# Reading a minibinder's interface with YajD

The target is the putative HNH nuclease YajD from Bacillota: MKIVKAFYKTTRWLKKRERILRRDEYLCQECKRFGKSTTAQTVHHIHPLEDHPEYGYENWNLISLCNPCHGSMHDRTTDELTEIGKRWKERASPPLVENSN

The starting design is an 81-residue minibinder: SIMFRYLIYFLKANIKNPEDIVAKDFYIFGSALKEEGEYEAAARFFSLYNLISNGESVKEIIKKAKILIDFLKELIKKEEQ

Predicted starting complex, target first:
Amino acid sequence: MKIVKAFYKTTRWLKKRERILRRDEYLCQECKRFGKSTTAQTVHHIHPLEDHPEYGYENWNLISLCNPCHGSMHDRTTDELTEIGKRWKERASPPLVENSN
Amino acid sequence: SIMFRYLIYFLKANIKNPEDIVAKDFYIFGSALKEEGEYEAAARFFSLYNLISNGESVKEIIKKAKILIDFLKELIKKEEQ
């Protein structure tokens, strides 16, 4: 989809990506859960962009991952969330915020 | 149409944080829309690109972005009929 590719090329996304990497100290957040320090290579949407475009720029919906952990979030054949991906989704919720508008 | 929903939330993000508005992003989406055959939506994104590039006020850019959101919502409604 041309629009999804365009989304990832925008300056708005690239700036957000860098903010999330800095928040995460450039470390993979899945590896960190197991006491490992692995450099992050991508920023991942916990709730998939295709299902929740409204969460696309939300800090709580974004985590830094290394490429292996990023690849482990979705089944390559079905594109469904794996158990690891589902656990991240269960931990991530929209905050109750007074200024979400 | 997921495509129009992506664009609505991009526009909403720019309205919420207008200090992060970048003209090139509107050109990028205008080009993608043109490749998809959505010529009127593309023209509206290119128009915003031009206004931002020419130093149009933030207030006017937000106004036109809100109008574009409404236009995209109307396109979604037509697709669902």
């Amino acid at each position: 989809m041309k629009i999804v590719k365009a989304f990832y090329k925008t300056t708005r996304w690239l700036k957000k990506r860098e903010r999330i990497l800095r928040r995460d100290e450039y470390l993979c957040q899945e590896c960190k859960r197991f006491g490992k320090s692995t450099t992050a290579q991508t920023v991942h949407h916990i709730h998939p962009l295709e299902d929740h475009p409204e969460y696309g720029y939300e800090n709580w919906n974004l985590i830094s991952l290394c490429n292996p952990c990023h690849g482990s979030m979705h089944d390559r054949t079905t594109d469904e969330l794996t158990e690891i991906g589902k656990r991240w989704k269960e931990r991530a919720s929209p905050p109750l915020v007074e200024n979400s508008n | 149409s997921i495509m129009f929903r992506y664009l609505i939330y991009f526009l909403k993000a720019n309205i919420k944080n207008p200090e992060d508005i970048v003209a090139k992003d509107f050109y990028i989406f205008g080009s993608a829309l043109k490749e998809e055959g959505e010529y009127e939506a593309a023209a509206r994104f290119f128009s915003l690109y031009n206004l931002i590039s020419n130093g149009e006020s933030v207030k006017e850019i937000i106004k036109k972005a809100k109008i574009l959101i409404d236009f995209l919502k109307e396109l979604i409604k037509k697709e669902e009929q």

The site takes in the target's N-terminal stretch, from Met1 to Arg19, and a second patch from Leu49 to Glu58. The binder meets it with two helices and the loop between them. Nothing here is measured in a lab: every structure and every outcome is computed.

## Asp25 to Asn

Can the Asp25 to Asn variant out-bind the starting design, our first running best?

Prediction: No, it falls far short. The binder's Asp25, in helix 2, rests against the target's Thr10 and Thr11 and hydrogen-bonds to the Thr11 side chain and the backbone of Thr11 and Arg12. With Asn, the complex cannot be placed reliably. Asn keeps the size but loses the charge, which suggests that this spot needs a carboxylate to accept hydrogen bonds.

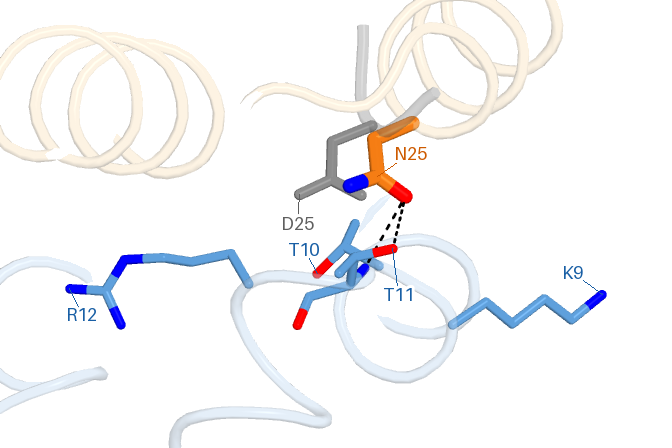
Asp25 to Asn beside the target's Thr10, Thr11 and Arg12, with the old side chain gray, the new one orange and target residues blue. Dashes in these pictures mark polar contacts in a single prediction; the text counts only contacts that most of the models share.

## Arg5 to Trp and Asp25 to Gln

If Arg5 becomes Trp and Asp25 becomes Gln, does binding suffer?

Prediction: Yes, severely. The binder's Arg5, in helix 1, only grazes the target's Pro53 beforehand, and the variant has no trustworthy bound structure. Losing the carboxylate again could explain this, though the bulky Trp may contribute.

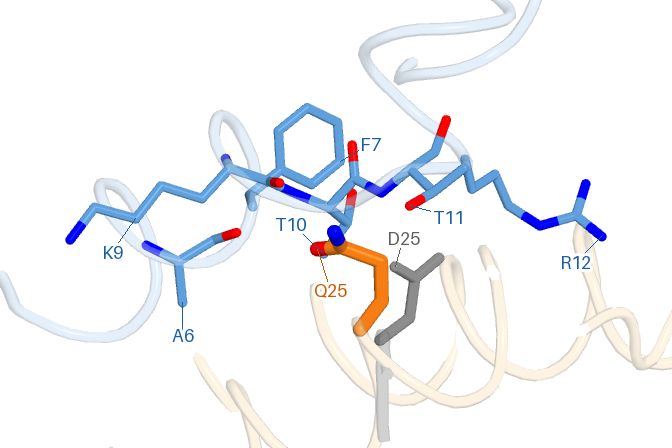
Asp25 to Gln near the target's Thr10, Thr11 and Arg12, with the variant overlaid on the earlier design's pose.

## Ala13 to Ser

Does Ala13 to Ser strengthen or weaken binding?

Prediction: It strengthens it. Ala13, in the binder's helix 1, simply lies against the target's Arg12 and Tyr57. Ser keeps the Tyr57 contact and hydrogen-bonds to Arg12 through both side chain and backbone, while the backbone of the binder's Asp20 also bonds to Arg12. An added oxygen plausibly suits arginine's many hydrogen-bond donors. This variant becomes the running best.

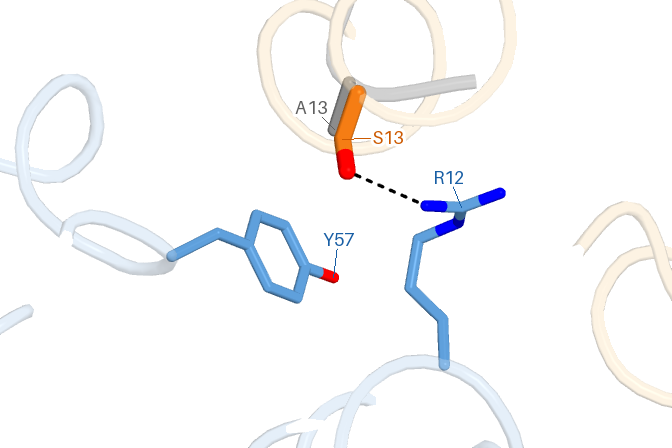
Ala13 to Ser beside the target's Arg12 and Tyr57.

## Ile2 to Ala

Can the Ile2 to Ala variant beat the running best?

Prediction: No, it binds less well. At the start of helix 1, the binder's Ile2 covers the target's Met1, Glu50 and Pro53. Ala merely brushes Met1, and the binder's Asp20 loses its backbone bond to Arg12. A methyl group seems too small to cover this patch, so Ile stays.

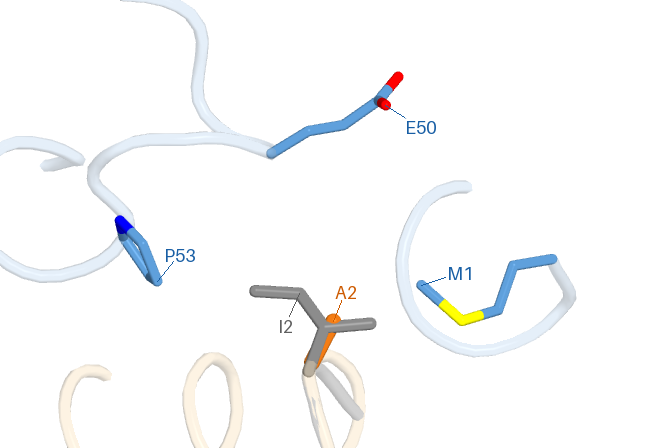
Ile2 to Ala near the target's Met1, Glu50 and Pro53.

## Asn14 to Ser

Would Asn14 to Ser cost the design any affinity?

Prediction: Yes, a great deal. Asn14, in the binder's helix 1, both touches and hydrogen-bonds to the target's Arg12, which Ser hardly reaches. The binder's Phe10, Asn17 and Asp20 also lose contacts with that arginine. Ser may be too small to help hold Arg12 among its partners.

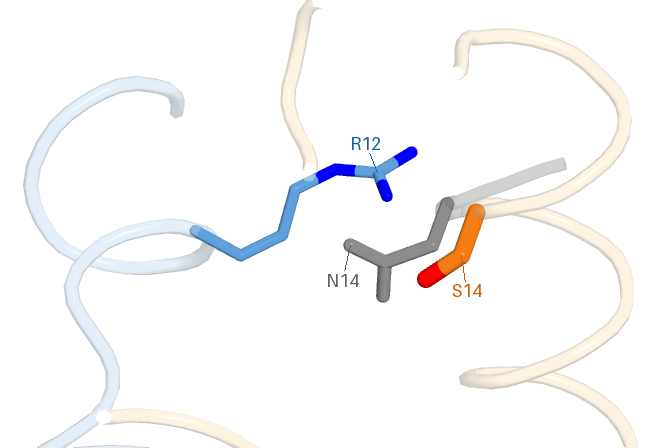
Asn14 to Ser beside the target's Arg12.

## Glu36 to Leu

Is binding stronger or weaker with Glu36 to Leu?

Prediction: Much weaker. Glu36, in the binder's helix 2, lies against the target's Lys2 and hydrogen-bonds to its backbone. Leu touches the target's Ile3 instead, and the binder's Ala32 and Glu35 stop packing against Lys2. One hydrophobic contact apparently cannot replace an acidic side chain beside this lysine.

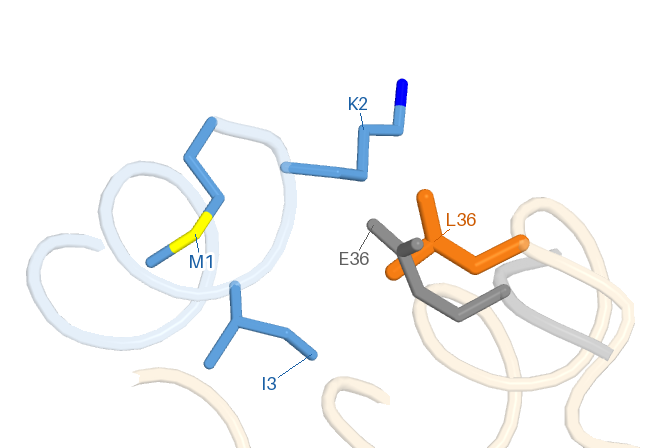
Glu36 to Leu near the target's Met1, Lys2 and Ile3.

## Tyr6 to Phe

Can the Tyr6 to Phe variant outdo the running best?

Prediction: No, it trails by a wide margin. From helix 1, the binder's Tyr6 reaches the target's Met1, Ile3, Val4, Leu49, Glu50 and Pro53. Phe retains only Ile3, Leu49 and Pro53. The binder's Tyr9 picks up the target's Tyr57, but its Asn14, Asn17 and Asp20 lose contacts with Arg12. The ring may sit differently without its hydroxyl, although no hydrogen bond from Tyr6 to the target explains the loss.

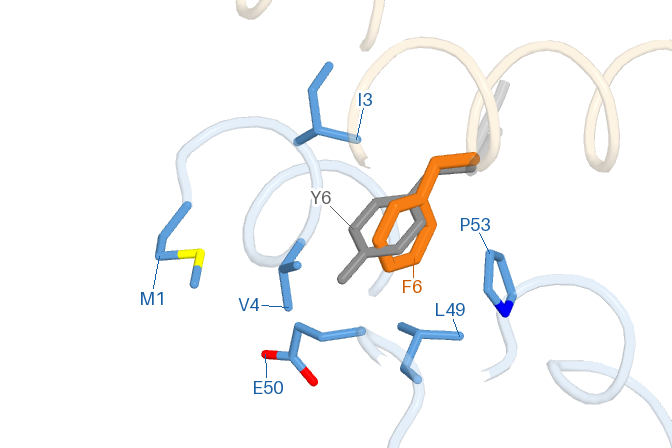
Tyr6 to Phe among the target's Met1, Ile3, Val4, Leu49, Glu50 and Pro53.

## Lys16 to Phe

If Lys16 becomes Phe, is binding harmed?

Prediction: Yes, badly. Neither side chain, at the end of the binder's helix 1, has a lasting contact with the target. Nearby, the binder's Ser13 gains packing against Arg12, Asn14 loses it, and Asp20 loses its salt bridge to the target's Arg19. The effect looks indirect, perhaps a shift in the adjoining loop.

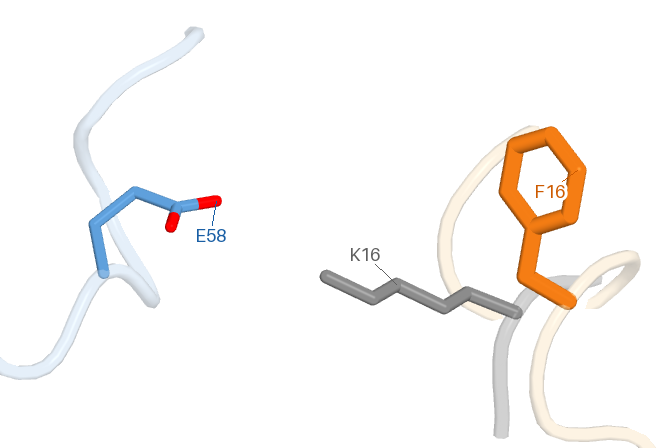
Lys16 to Phe, shown with the target's Glu58.

## Val22 to Gln and Ile28 to Glu

Do Val22 to Gln and Ile28 to Glu together tighten or loosen binding?

Prediction: They loosen it sharply. The binder's Val22, in the loop, rests on the target's Thr11, and Ile28, in helix 2, covers Ala6, Lys9 and Thr10. With both made polar, no dependable complex emerges. These surfaces probably prefer hydrophobic cover, but the blame cannot be divided between the substitutions.

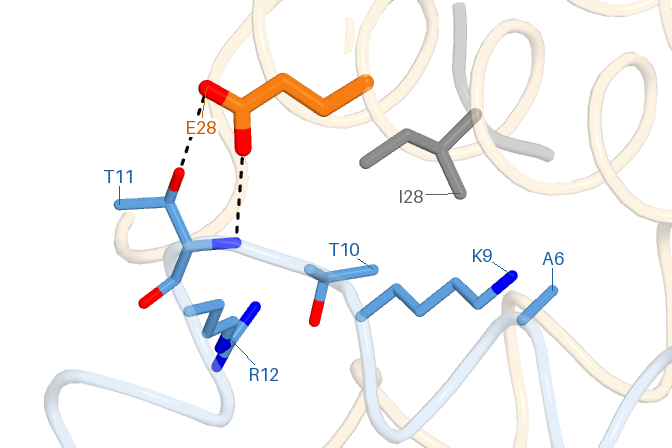
Ile28 to Glu near the target's Ala6, Lys9 and Thr10.

## Phe10 to Gly

Can the Phe10 to Gly variant bind more tightly than the running best?

Prediction: No, it falls well behind. The binder's Phe10 lies against the target's Arg12, which Gly scarcely touches. The binder's Lys24 gains a hydrogen bond to Thr11, but Ile2 leaves Pro53, and Ser13 loses Tyr57 and its backbone bond to Arg12. Gly removes a broad surface and may also destabilize helix 1.

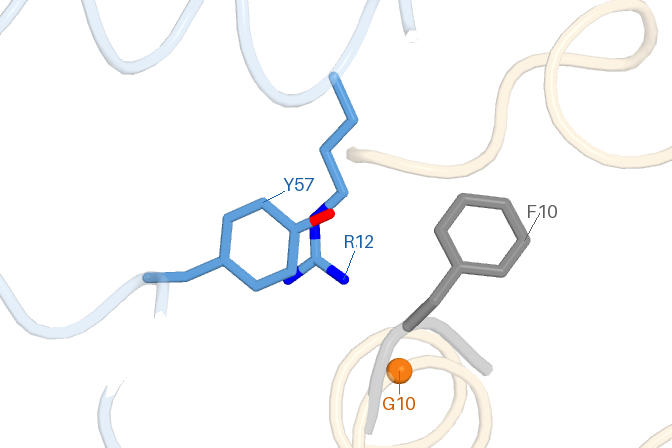
Phe10 to Gly near the target's Arg12 and Tyr57.

## Ile21 to Thr

Would binding suffer with Ile21 to Thr?

Prediction: Yes, it would. In the binder's loop, either residue only skims the target's Arg12. The binder's Ser13 gains packing against Arg12, while Tyr6 loses Met1 and Glu36 loses its bond to the Lys2 backbone. Contacts at position 21 itself do not explain the decline.

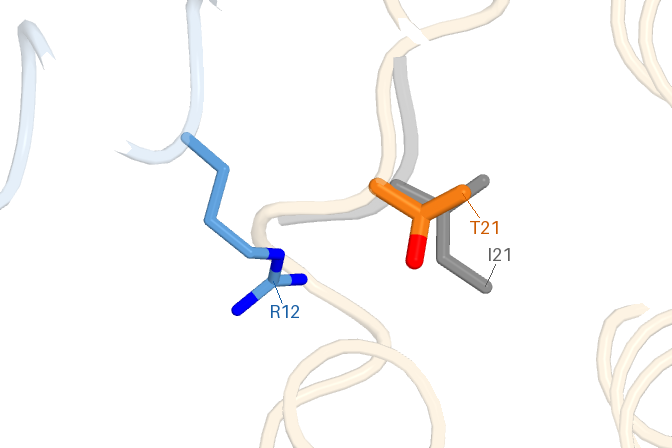
Ile21 to Thr near the target's Arg12.

## Ser13 to Asp and Asn14 to Val

Does pairing Ser13 to Asp with Asn14 to Val strengthen or weaken binding?

Prediction: It strengthens it. The binder's Asp13 replaces Ser's side-chain hydrogen bond with a salt bridge to the target's Arg12, packs against it, and keeps the backbone bond and the Tyr57 contact. Val14 gives up Asn's hydrogen bond but still leans on Arg12. The binder's Phe10 gains Tyr57, though Asp20 loses a salt bridge to Lys15 and Glu36 its bond to the Lys2 backbone.

Charge pairing beside nonpolar packing plausibly suits an arginine, but neither substitution can take the credit alone. Both enter the running best.

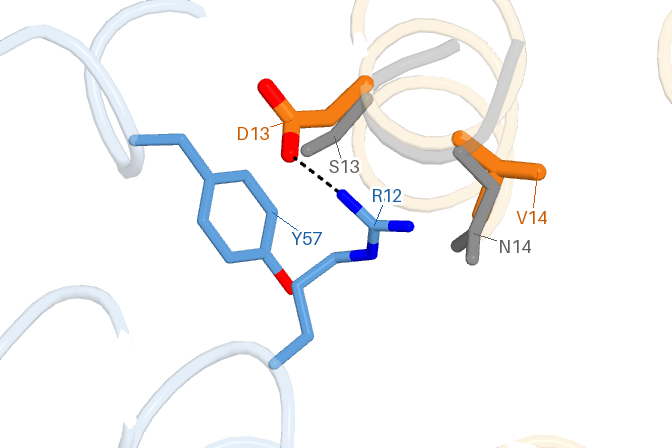
Ser13 to Asp and Asn14 to Val beside the target's Arg12 and Tyr57.

## Asp25 to Glu

Can the Asp25 to Glu variant out-bind the running best?

Prediction: No, it falls far short. The binder's Asp25 still bonds to the backbone of the target's Thr11 and Arg12, whereas Glu yields no reliable binding arrangement. Glu keeps the charge but adds a carbon. Together with the Asn result, this suggests that both charge and reach matter.

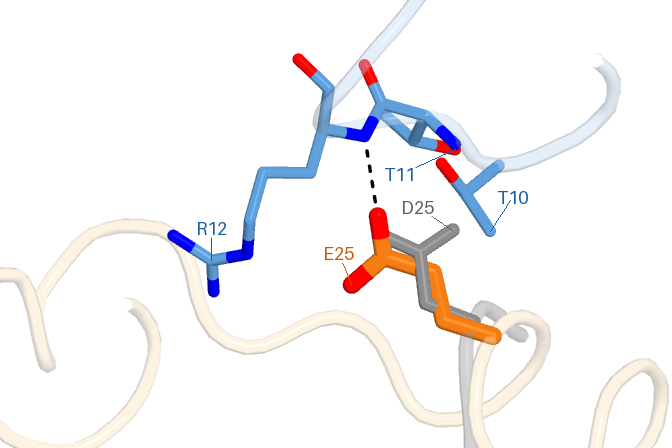
Asp25 to Glu beside the target's Thr10, Thr11 and Arg12.

## Tyr6 to Ile

If Tyr6 becomes Ile, does binding suffer?

Prediction: No, it improves. The binder's Ile6 keeps the target's Ile3 and Leu49 and adds Phe7, giving up Met1, Val4, Glu50 and Pro53. The binder's Ile2 gains Glu50, and Glu36 recovers its bond to the Lys2 backbone.

Phe also lacks a hydroxyl yet fares poorly, albeit in an earlier design, so the likely advantage is shape: a branched side chain may fit this hydrophobic cluster better than a flat ring. Ile6 joins the running best.

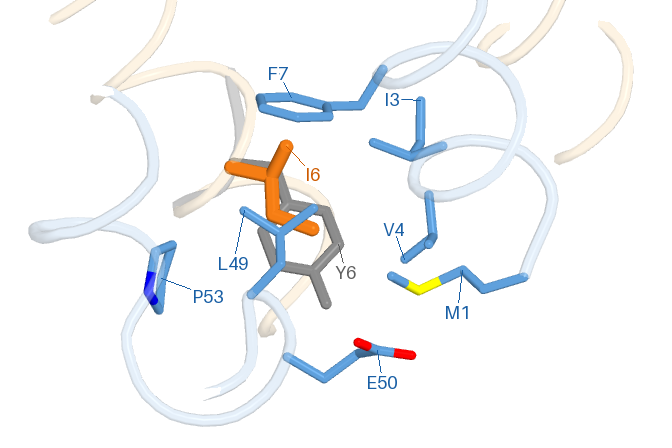
Tyr6 to Ile among target residues including Ile3, Phe7 and Leu49.

## Ile6 to Ala and Asp13 to Pro

Is binding stronger or weaker with Ile6 to Ala and Asp13 to Pro?

Prediction: Far weaker. The binder's Ala6 loses the target's Ile3, Phe7 and Leu49 and only grazes Pro53. Pro13 still touches Arg12, but without the salt bridge, backbone bond or Tyr57 contact. The binder's Arg5 and Tyr9 leave Pro53, and Phe10 leaves Tyr57. Lost packing, lost charge and a proline distorting helix 1 could each contribute.

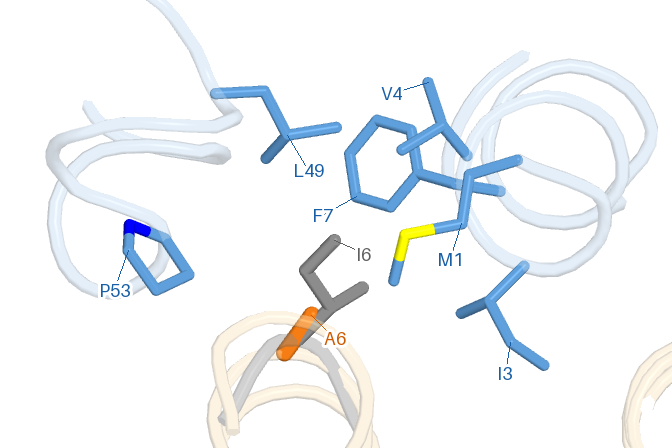
Ile6 to Ala near the target's Ile3, Phe7, Leu49 and Pro53.

## Met3 to Ile

Can the Met3 to Ile variant surpass the running best?

Prediction: No, it roughly ties. Either side chain in the binder's helix 1 rests against the target's Ile3, so the position seems to tolerate both hydrophobic shapes. Met stays.

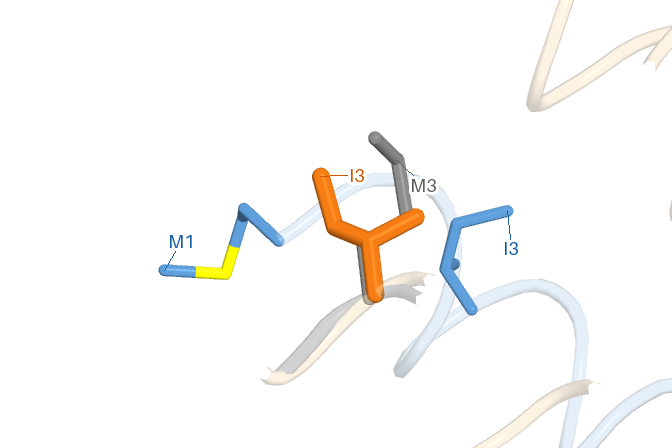
Met3 to Ile near the target's Met1 and Ile3.

## The final design

The best design overall carries Tyr6 to Ile, Ala13 to Asp and Asn14 to Val: SIMFRILIYFLKDVIKNPEDIVAKDFYIFGSALKEEGEYEAAARFFSLYNLISNGESVKEIIKKAKILIDFLKELIKKEEQ

Its interface is modelled with confidence, and it is predicted to bind far better than the starting design.

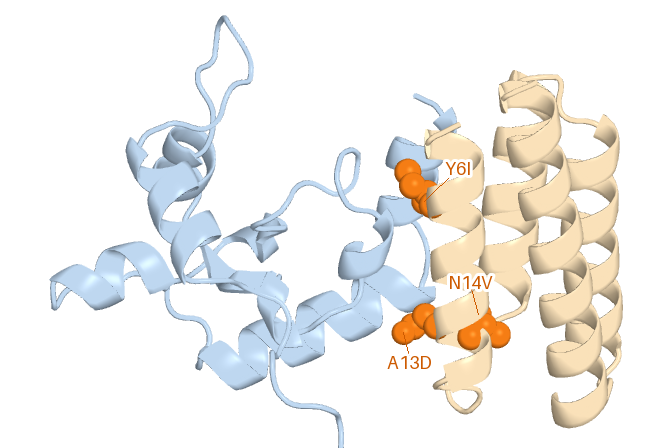
The final complex, with the target pale blue, the binder pale orange and side chains that differ from the start as orange spheres.

## What this target wants

The predictions favor surrounding the target's Arg12 with the binder's Phe10, the Asp13 and Val14 pair, and the backbone of Asn17 and Asp20. At binder position 25, they favor Asp over every alternative tried, for its bonds to the backbone of the target's Thr11 and Arg12.

They also favor hydrophobic cover: the binder's Ile6 against the target's Ile3, Phe7 and Leu49, and its Ile2 over Met1, Glu50 and Pro53. Binder position 3 accepts Met or Ile. The binder's Phe29 extends this cover, though it is never varied, and its acidic Glu35 and Glu36 meet the target's Lys2.

On the binder, the predictions argue against Ala2, Phe6, Gly10, Ser14 and Leu36, and against making positions 22 and 28 polar together. They also favor keeping Lys16 and Ile21, which appear to matter despite little or no direct contact with the target.